Student: Which surface of the target, a RelE/ParE family toxin from a type II toxin-antitoxin system, does this antibody Fv cover?

The target sequence is MELKWTSKALSDLARLYDFLVLASKPAAARTVQSLTQAPVILLTHPRMGEQLFQFEPREVRRIFTGEYEIRYELTGQTIYVLRLWYTRENR

The starting design is VH: QVQLVQSGAEVKKPGSSVKVSCKASGGTFSFAATHWVRQAPGQGLEWMGGIIPFLDTTDYNQRFKGRVTITADESTSTAYMELSSLRSEDTAVYYCARGGPIYAFFDVFAYWGQGTLVTVSS VL: DIVMTQTPLSLSVTPGQPASISCRSSQSLVSIFGNTYLHWYLQKPGQSPQLLIYFDSLRASGVPDRFSGSGSGTDFTLKISRVEAEDVGVYYCMQTLQLPPTFGQGTKLEIK

In silico complex, binder last:
């Protein structure tokens, strides 16, 4: 079981960091580190996230950590982090 | 898929400085942590510090008390470790290591450079 | 700093026999997300360390299934079900839960 980040997920992470750093660089760094660590649990519990059935037949799920949503796809032995959002941002 | 290539062996006198380079290929340099680990002859492994270029974050092992400076050049995908005020006990192989699978911030040290022998002798 | 203690420090094994290496941490390695930040490395003679096991029990790519990791919070075990000649080297456990990351002292594995 592997965990990989898509270019869109990395772009989301960069966008979130750029927003957070306006308030506090140390807090922004801690938040980004937490977001990168949160999906590691999926390596042992790949289906703990809520399934998003609108993506079928793709197995797309989401987890939450603090005020953030992490969307991922489970494909074979690989988990792809697809997107990250602050839960209160407009989508 | 990630490869780390380090600069060559160095012989230094006590009191001088050494700067070791670690060039990364494959994966994303900016989003990965690059760590420095040393191993004195016949001894175990000791973490010296690390850098995450994207976060502009550098952390150091306090045992080196500011003798270590870690930097990165994203344009060349190269990390640097400079150790100053060298002592004979700094004679060691210095490794760079890279966190987790590509595109991740894991501190798992999944990829290692070939090592750089630094010999400090008078 | 989290202190990592390995036992034994040296191990001599007949080819084909099992081997077991223990690692104990001075505090829990379980993160707030429920992951265990304990990893195992092998350093073969004259080589850089190579990752064997990460997050307690996950095998790195290309690592044979005769290697397995298990543990609980502070007590961890690396097992080799059948030791082969290529398994010779020094085994290290490492924690990455807290800065600084710290290694065990190493366990040297030799073939009888």

Tutor: It covers a mostly helical face, with nonpolar side chains set among polar ones. Nothing here is measured in a lab: structures and outcomes alike are computed predictions. Numbering runs sequentially along each chain, and binder residues are marked heavy or light.

Student: How do leucine in place of heavy Phe54 and asparagine in place of light Leu58 affect affinity?

Tutor: Predicted affinity falls sharply. Heavy Phe54 rests against target Ala14 and Tyr17, and light Leu58 against target Leu43, but the mutant cannot be placed reliably. Losing the aromatic ring may matter, though neither replacement is tested alone.

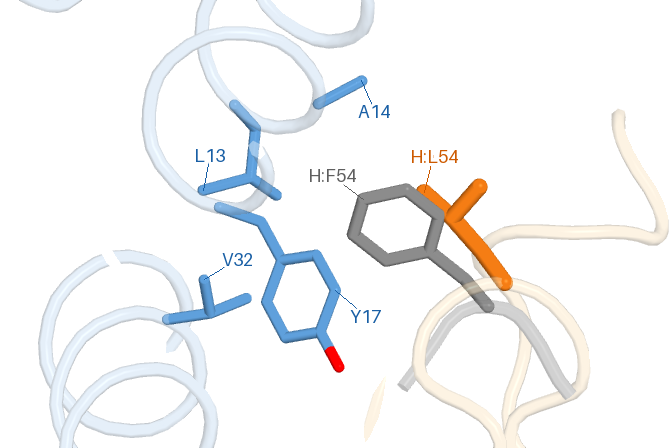
Leucine (orange) in place of heavy Phe54 (gray), with target Ala14 and Tyr17 (blue). The close-ups each come from a single predicted structure, whose polar contacts are dashed; only those that persist from model to model count as bonds in the text.

Student: Do alanine in place of light Gly34 and aspartate in place of light Asn35 leave binding unchanged?

Tutor: No, predicted binding drops steeply, with no dependable pose. Originally light Gly34 grazes target Ile41, while light Asn35 touches target Val40 and Ile41 and hydrogen-bonds to the latter's backbone. A charge may suit that greasy patch poorly, or the loop may need glycine's flexibility.

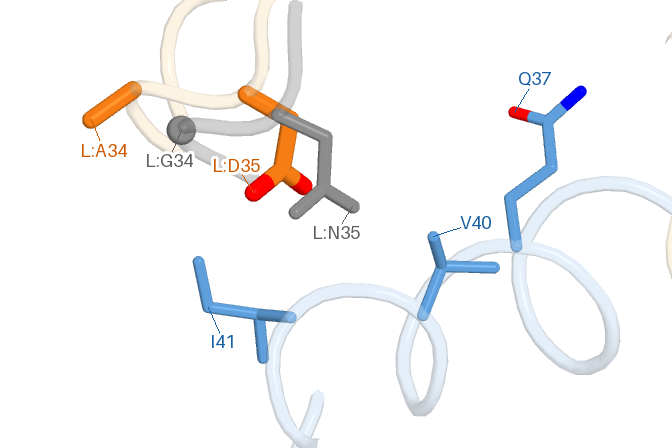
Alanine and aspartate at light 34 and 35, overlaid on the earlier pose by target Val40 and Ile41.

Student: Is tryptophan in place of light Asn35 predicted to strengthen or weaken binding?

Tutor: To weaken it greatly. The mutant has no convincing placement, and the double ring is plausibly too bulky for asparagine's spot beside target Val40 and Ile41.

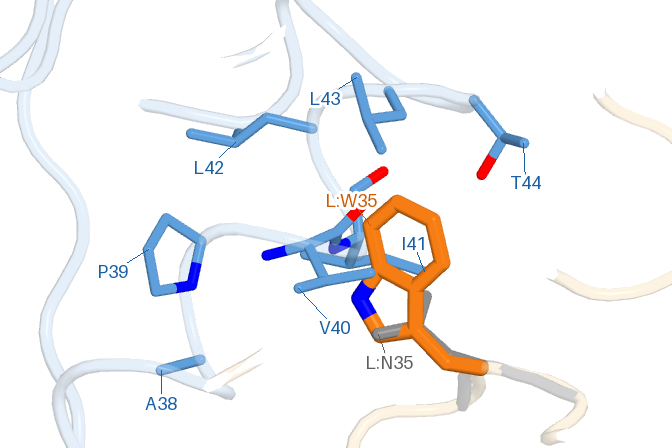
Tryptophan at light 35, overlaid on the earlier pose by target Val40 and Ile41.

Student: Would serine in place of heavy Thr57, arginine in place of heavy Tyr103 and tryptophan in place of heavy Phe105 be worth keeping?

Tutor: No, modelled binding declines severely and the pose becomes uncertain. Heavy Thr57 only brushes target Ala29 and Gln33, and the other two have no stable contact, so the contacts don't explain it.

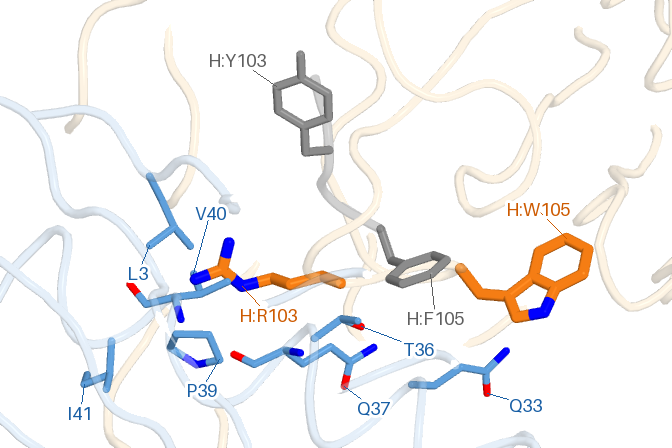
Arginine and tryptophan at heavy 103 and 105, overlaid on the earlier pose by target Leu3, Thr36 and Gln37.

Student: Would asparagine in place of heavy Pro101 and arginine in place of light Phe55 be a gain or a loss?

Tutor: A large predicted loss, with no trustworthy pose. Heavy Pro101 has no regular partner, but light Phe55 covers target Val40 and Leu43. Arginine may be unwelcome on those hydrocarbon side chains, although either replacement could be responsible.

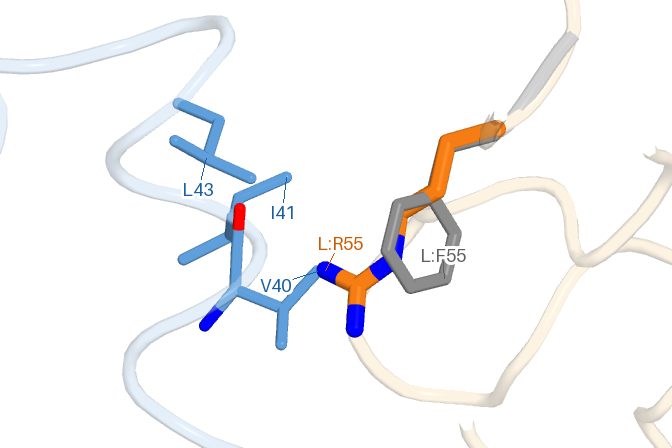
Arginine at light 55, overlaid on the earlier pose by target Val40 and Leu43.

Student: With proline in place of heavy Phe105, histidine in place of heavy Ala110 and asparagine in place of light Ser31, is the binder worse than the running best?

Tutor: No, it is predicted to bind better, and all three carry forward. None of the old residues holds a contact, and only the new proline grazes the target, at Gln33. Elsewhere, heavy Phe31 gains target Ala14 and heavy Pro101 gains target Trp5 and Leu10, while light Asn35 loses its hydrogen bond. Proline may reshape CDR-H3, but its contribution isn't isolated.

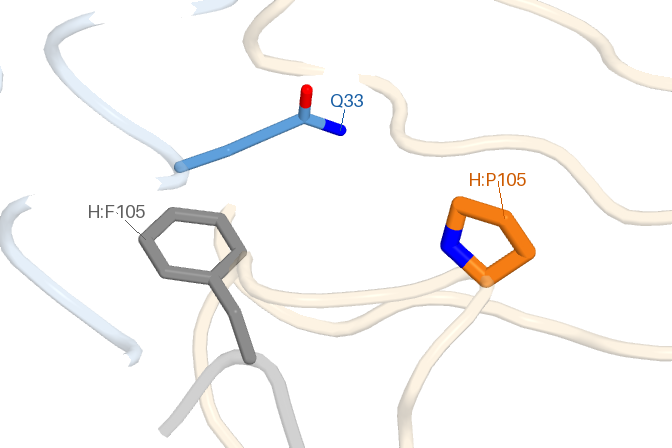
Proline at heavy 105 near target Gln33, with the old binder overlaid on the new pose.

Student: What happens to affinity with leucine in place of heavy Ile102, phenylalanine in place of light Tyr54 and tyrosine in place of light Phe55?

Tutor: Computed affinity decreases, and the pose shifts. Heavy 102 trades packing against target Val32 and Thr36 for glancing contacts around target Trp5 and Leu10. Light 54, in the framework, loses its hydroxyl and its hydrogen bond to the target's Met1 backbone. Light 55 lets go of target Leu43, and heavy Phe54 of target Tyr17. New contacts elsewhere in CDR-H3 apparently fail to compensate.

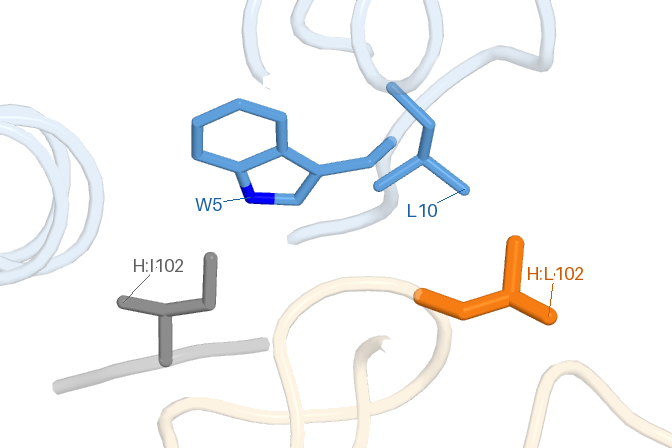
Leucine at heavy 102 near target Trp5 and Leu10, with the old binder overlaid on the new pose.

Student: Does serine in place of light Tyr37 leave binding unchanged?

Tutor: No, predicted binding goes up, and serine stays. The tyrosine only skims target Gln37 and Val40, and serine makes no lasting contact. Light Phe33 gains target Ser34, and light Tyr54 takes over target Leu43 from light Phe55. Removing a bulky ring may let its neighbours settle.

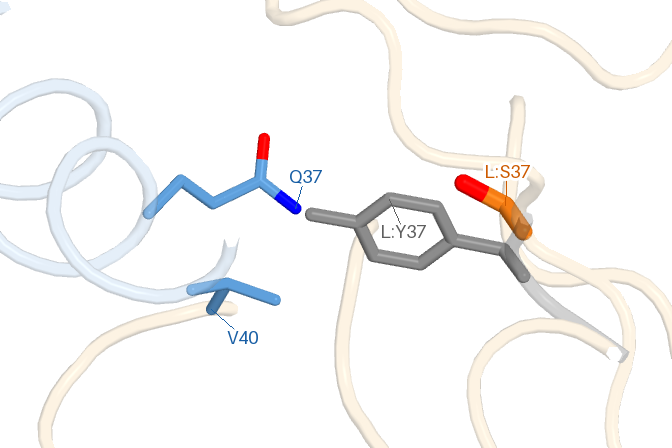
Serine in place of light Tyr37, with target Gln37 and Val40.

Student: Are histidine in place of heavy Tyr103 and glutamine in place of light Leu58 expected to strengthen or weaken binding?

Tutor: They are expected to strengthen it, so both are kept. Histidine brushes target Leu3 and Lys4, where tyrosine has no consistent contact. Glutamine lies against target Leu43 as leucine does, perhaps with its amide facing water. Such small differences don't reveal which helps.

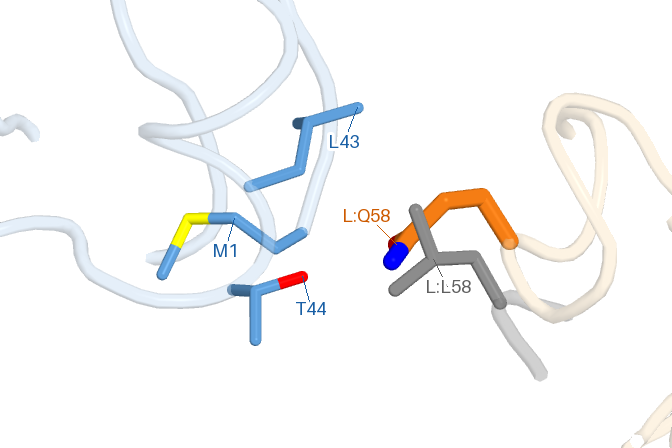
Glutamine in place of light Leu58, with target Met1, Leu43 and Thr44.

Student: Would isoleucine in place of light Asn35 be worth adopting?

Tutor: Not especially; predicted binding barely changes, so asparagine stays. In the running best it hydrogen-bonds to the backbone of target Gln37 and Ile41. Isoleucine gives up both bonds but still touches target Val40, suggesting that compact nonpolar packing can substitute.

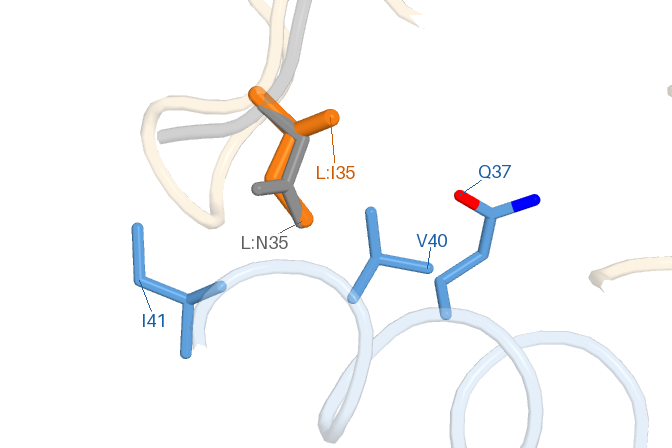
Isoleucine in place of light Asn35, with target Gln37, Val40 and Ile41.

Student: Are phenylalanine in place of heavy Pro105 and leucine in place of light Phe33 a gain or a loss?

Tutor: A large computed loss, leaving the pose unresolved. Heavy Pro105 by now nestles against target Thr36, Gln37 and Val40, and light Phe33 spans target Ser34, Gln37 and Ala38. Both replacements could disturb the fit along that helix.

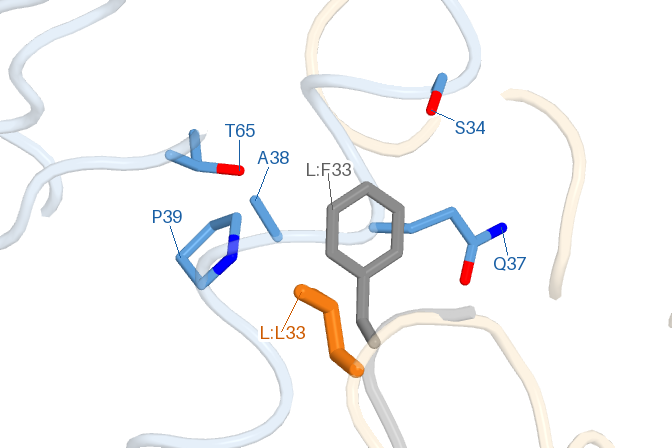
Leucine at light 33, overlaid on the earlier pose by target Ser34, Gln37 and Ala38.

Student: With phenylalanine in place of heavy Ile52 and leucine in place of heavy Pro105, is the mutant worse than the running best?

Tutor: Yes, it is predicted to bind far worse, without a reliable pose. Heavy Ile52 sits against target Gln33, on the helix that heavy Pro105 also meets, so larger side chains may crowd it. Both mutants that remove this proline fare badly, but each carries another replacement.

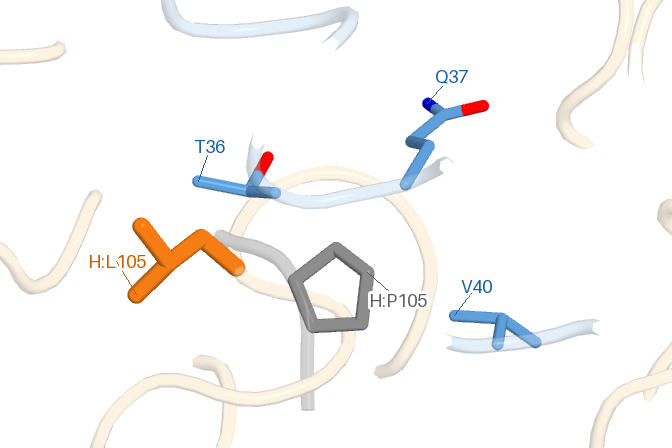
Leucine in place of heavy Pro105, with target Thr36, Gln37 and Val40.

Student: How does affinity respond to isoleucine in place of heavy Thr58 and aspartate in place of heavy Pro101?

Tutor: Predicted affinity increases, and both join the running best. Heavy 58 has no persistent contact either way. Heavy 101 goes from packing against target Leu10 to grazing it and Trp5, while heavy Ile102 gains target Lys4 and heavy Ala104 gains target Trp5. Perhaps CDR-H3 now lies better along that strand.

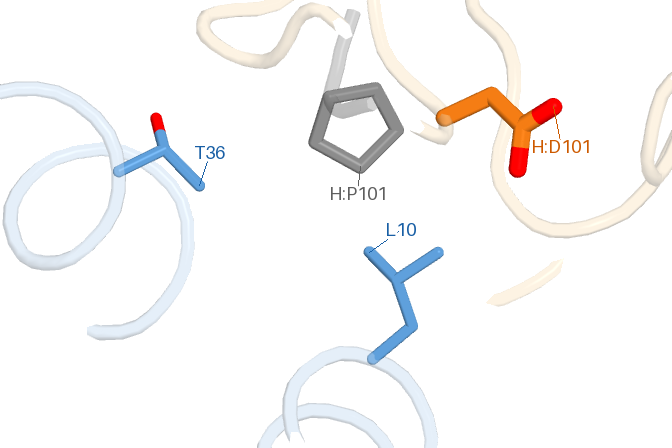
Aspartate in place of heavy Pro101, with target Leu10 and Thr36.

Student: Is binding unchanged with histidine in place of heavy Phe106 and phenylalanine in place of heavy Asp107?

Tutor: No, modelled binding goes far down, and no clear pose emerges. Heavy Phe106 presses on target Gln33 and Thr36, and heavy Asp107 hydrogen-bonds to target Gln37. Histidine offers less nonpolar surface and phenylalanine cannot make that bond, so either could hurt.

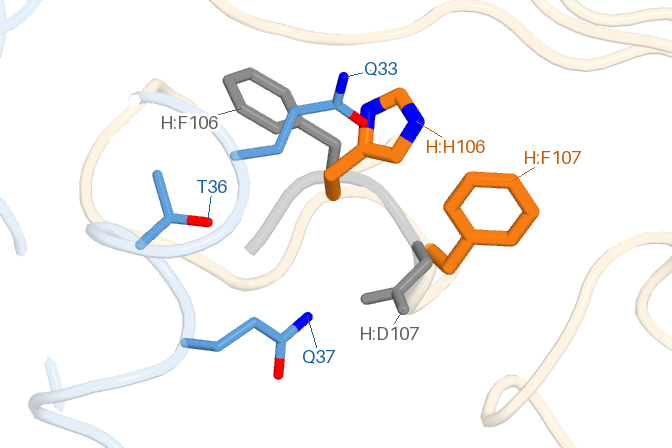
Histidine and phenylalanine at heavy 106 and 107, overlaid on the earlier pose by target Gln33, Thr36 and Gln37.

Student: Should arginine in place of heavy Phe31 and methionine in place of light Asn35 strengthen or weaken binding?

Tutor: They are predicted to weaken it greatly, leaving its placement in doubt. Heavy Phe31 covers target Leu10 and Ala14, an unpromising home for a charge. Methionine may also be too long for asparagine's site by target Val40 and Ile41.

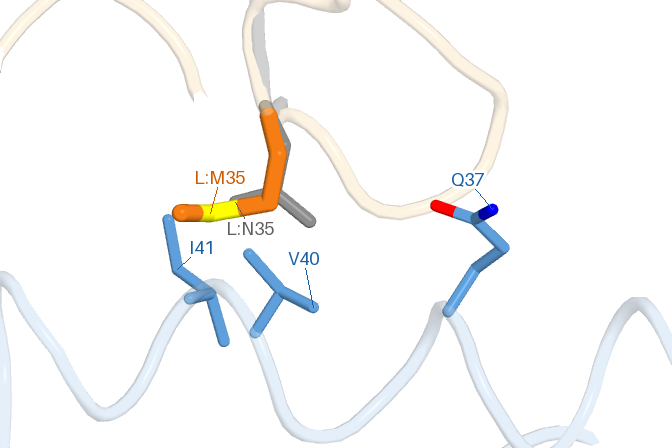
Methionine at light 35, overlaid on the earlier pose by target Gln37, Val40 and Ile41.

Student: Would methionine in place of heavy Ile102 and serine in place of heavy Ala104 be worth keeping?

Tutor: Not especially; expected binding is about the same, and neither is kept. Heavy 102 retains target Lys4 and a backbone-to-backbone hydrogen bond with target Trp5, which either residue can supply. Serine, small like alanine, still fits against target Trp5 and Thr36.

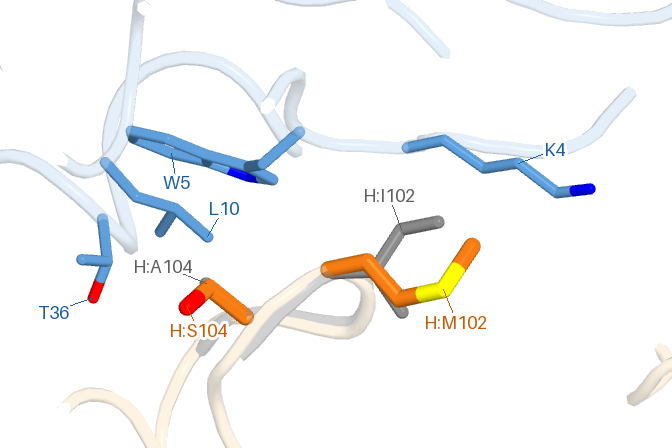
Methionine and serine at heavy 102 and 104, with target Lys4, Trp5 and Thr36.

Student: Would tryptophan in place of light Asn35 and isoleucine in place of light Gln58 be a gain or a loss?

Tutor: A predicted loss. Isoleucine keeps target Leu43 and tryptophan keeps target Val40 and Ile41, but asparagine's two hydrogen bonds vanish, as does the one from heavy Asp107 to target Gln37. Since isoleucine at light 35 manages without hydrogen bonds, tryptophan's bulk is a likelier cause.

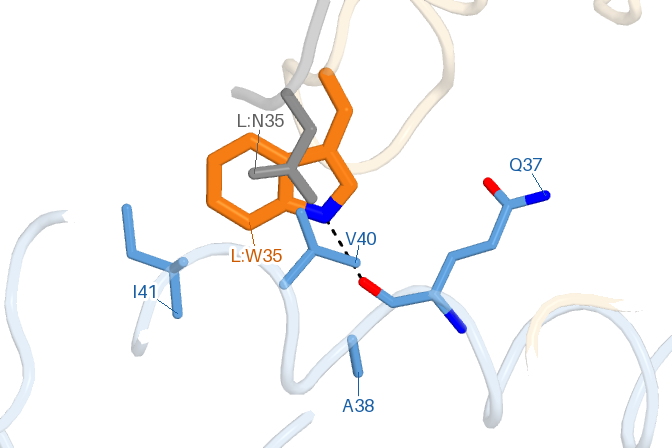
Tryptophan in place of light Asn35, with target Gln37, Val40 and Ile41.

Student: With phenylalanine in place of heavy Leu55 and leucine in place of heavy Phe106, is the binder worse than the running best?

Tutor: Yes, it is predicted to bind much worse, with no settled pose. Heavy Leu55 fits among target Tyr17, Val32 and Gln33, its backbone hydrogen-bonded to that tyrosine. A ring may overfill this site, while leucine at heavy 106 may cover target Gln33 and Thr36 less well.

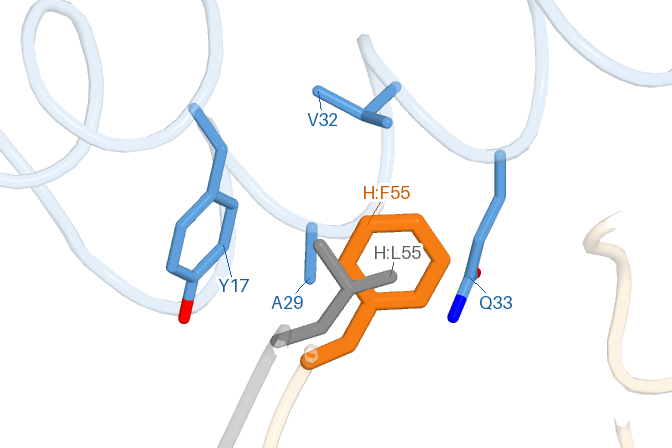
Phenylalanine in place of heavy Leu55, with target Tyr17, Val32 and Gln33.

Student: Which design is best overall?

Tutor: The one carrying heavy Ile58, Asp101, His103, Pro105 and His110 with light Asn31, Ser37 and Gln58. It is predicted to bind far better than the start, and its interface is modelled with confidence.

Its sequence is VH: QVQLVQSGAEVKKPGSSVKVSCKASGGTFSFAATHWVRQAPGQGLEWMGGIIPFLDTIDYNQRFKGRVTITADESTSTAYMELSSLRSEDTAVYYCARGGDIHAPFDVFHYWGQGTLVTVSS VL: DIVMTQTPLSLSVTPGQPASISCRSSQSLVNIFGNTSLHWYLQKPGQSPQLLIYFDSQRASGVPDRFSGSGSGTDFTLKISRVEAEDVGVYYCMQTLQLPPTFGQGTKLEIK

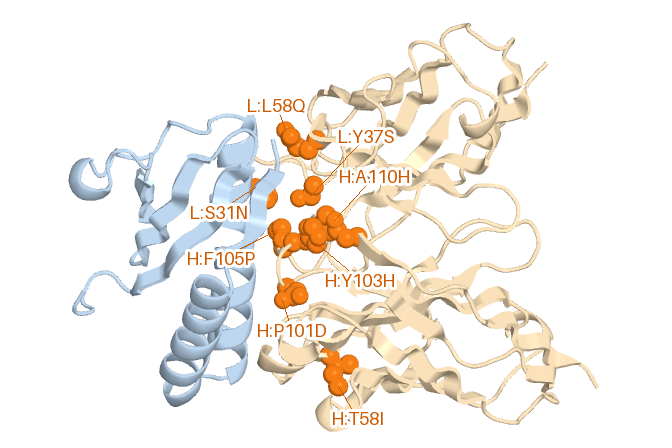
The final complex, with the target pale blue, the binder pale orange and side chains that differ from the start as orange spheres.

Student: What does this target want from a binder?

Tutor: The predictions favor closely fitted nonpolar cover for its helices. That means aromatic rings at heavy 31 and 54 around target Ala14, leucine at heavy 55 by target Tyr17, and heavy Ile52, Pro105 and Phe106 with light Phe33 and Phe55 along target Gln33 to Val40. They also favor a CDR-H3 backbone paired with target Trp5 and small residues at heavy 104 and light 37. Heavy Asp56 supplies a salt bridge to target Lys25, heavy Asp107 a hydrogen bond to target Gln37, and light 35 accepts asparagine or isoleucine.

They disfavor tryptophan at light 35 and, less certainly because those replacements come in groups, charges on the nonpolar patches, loss of the packed phenylalanines and larger residues in place of heavy Pro105.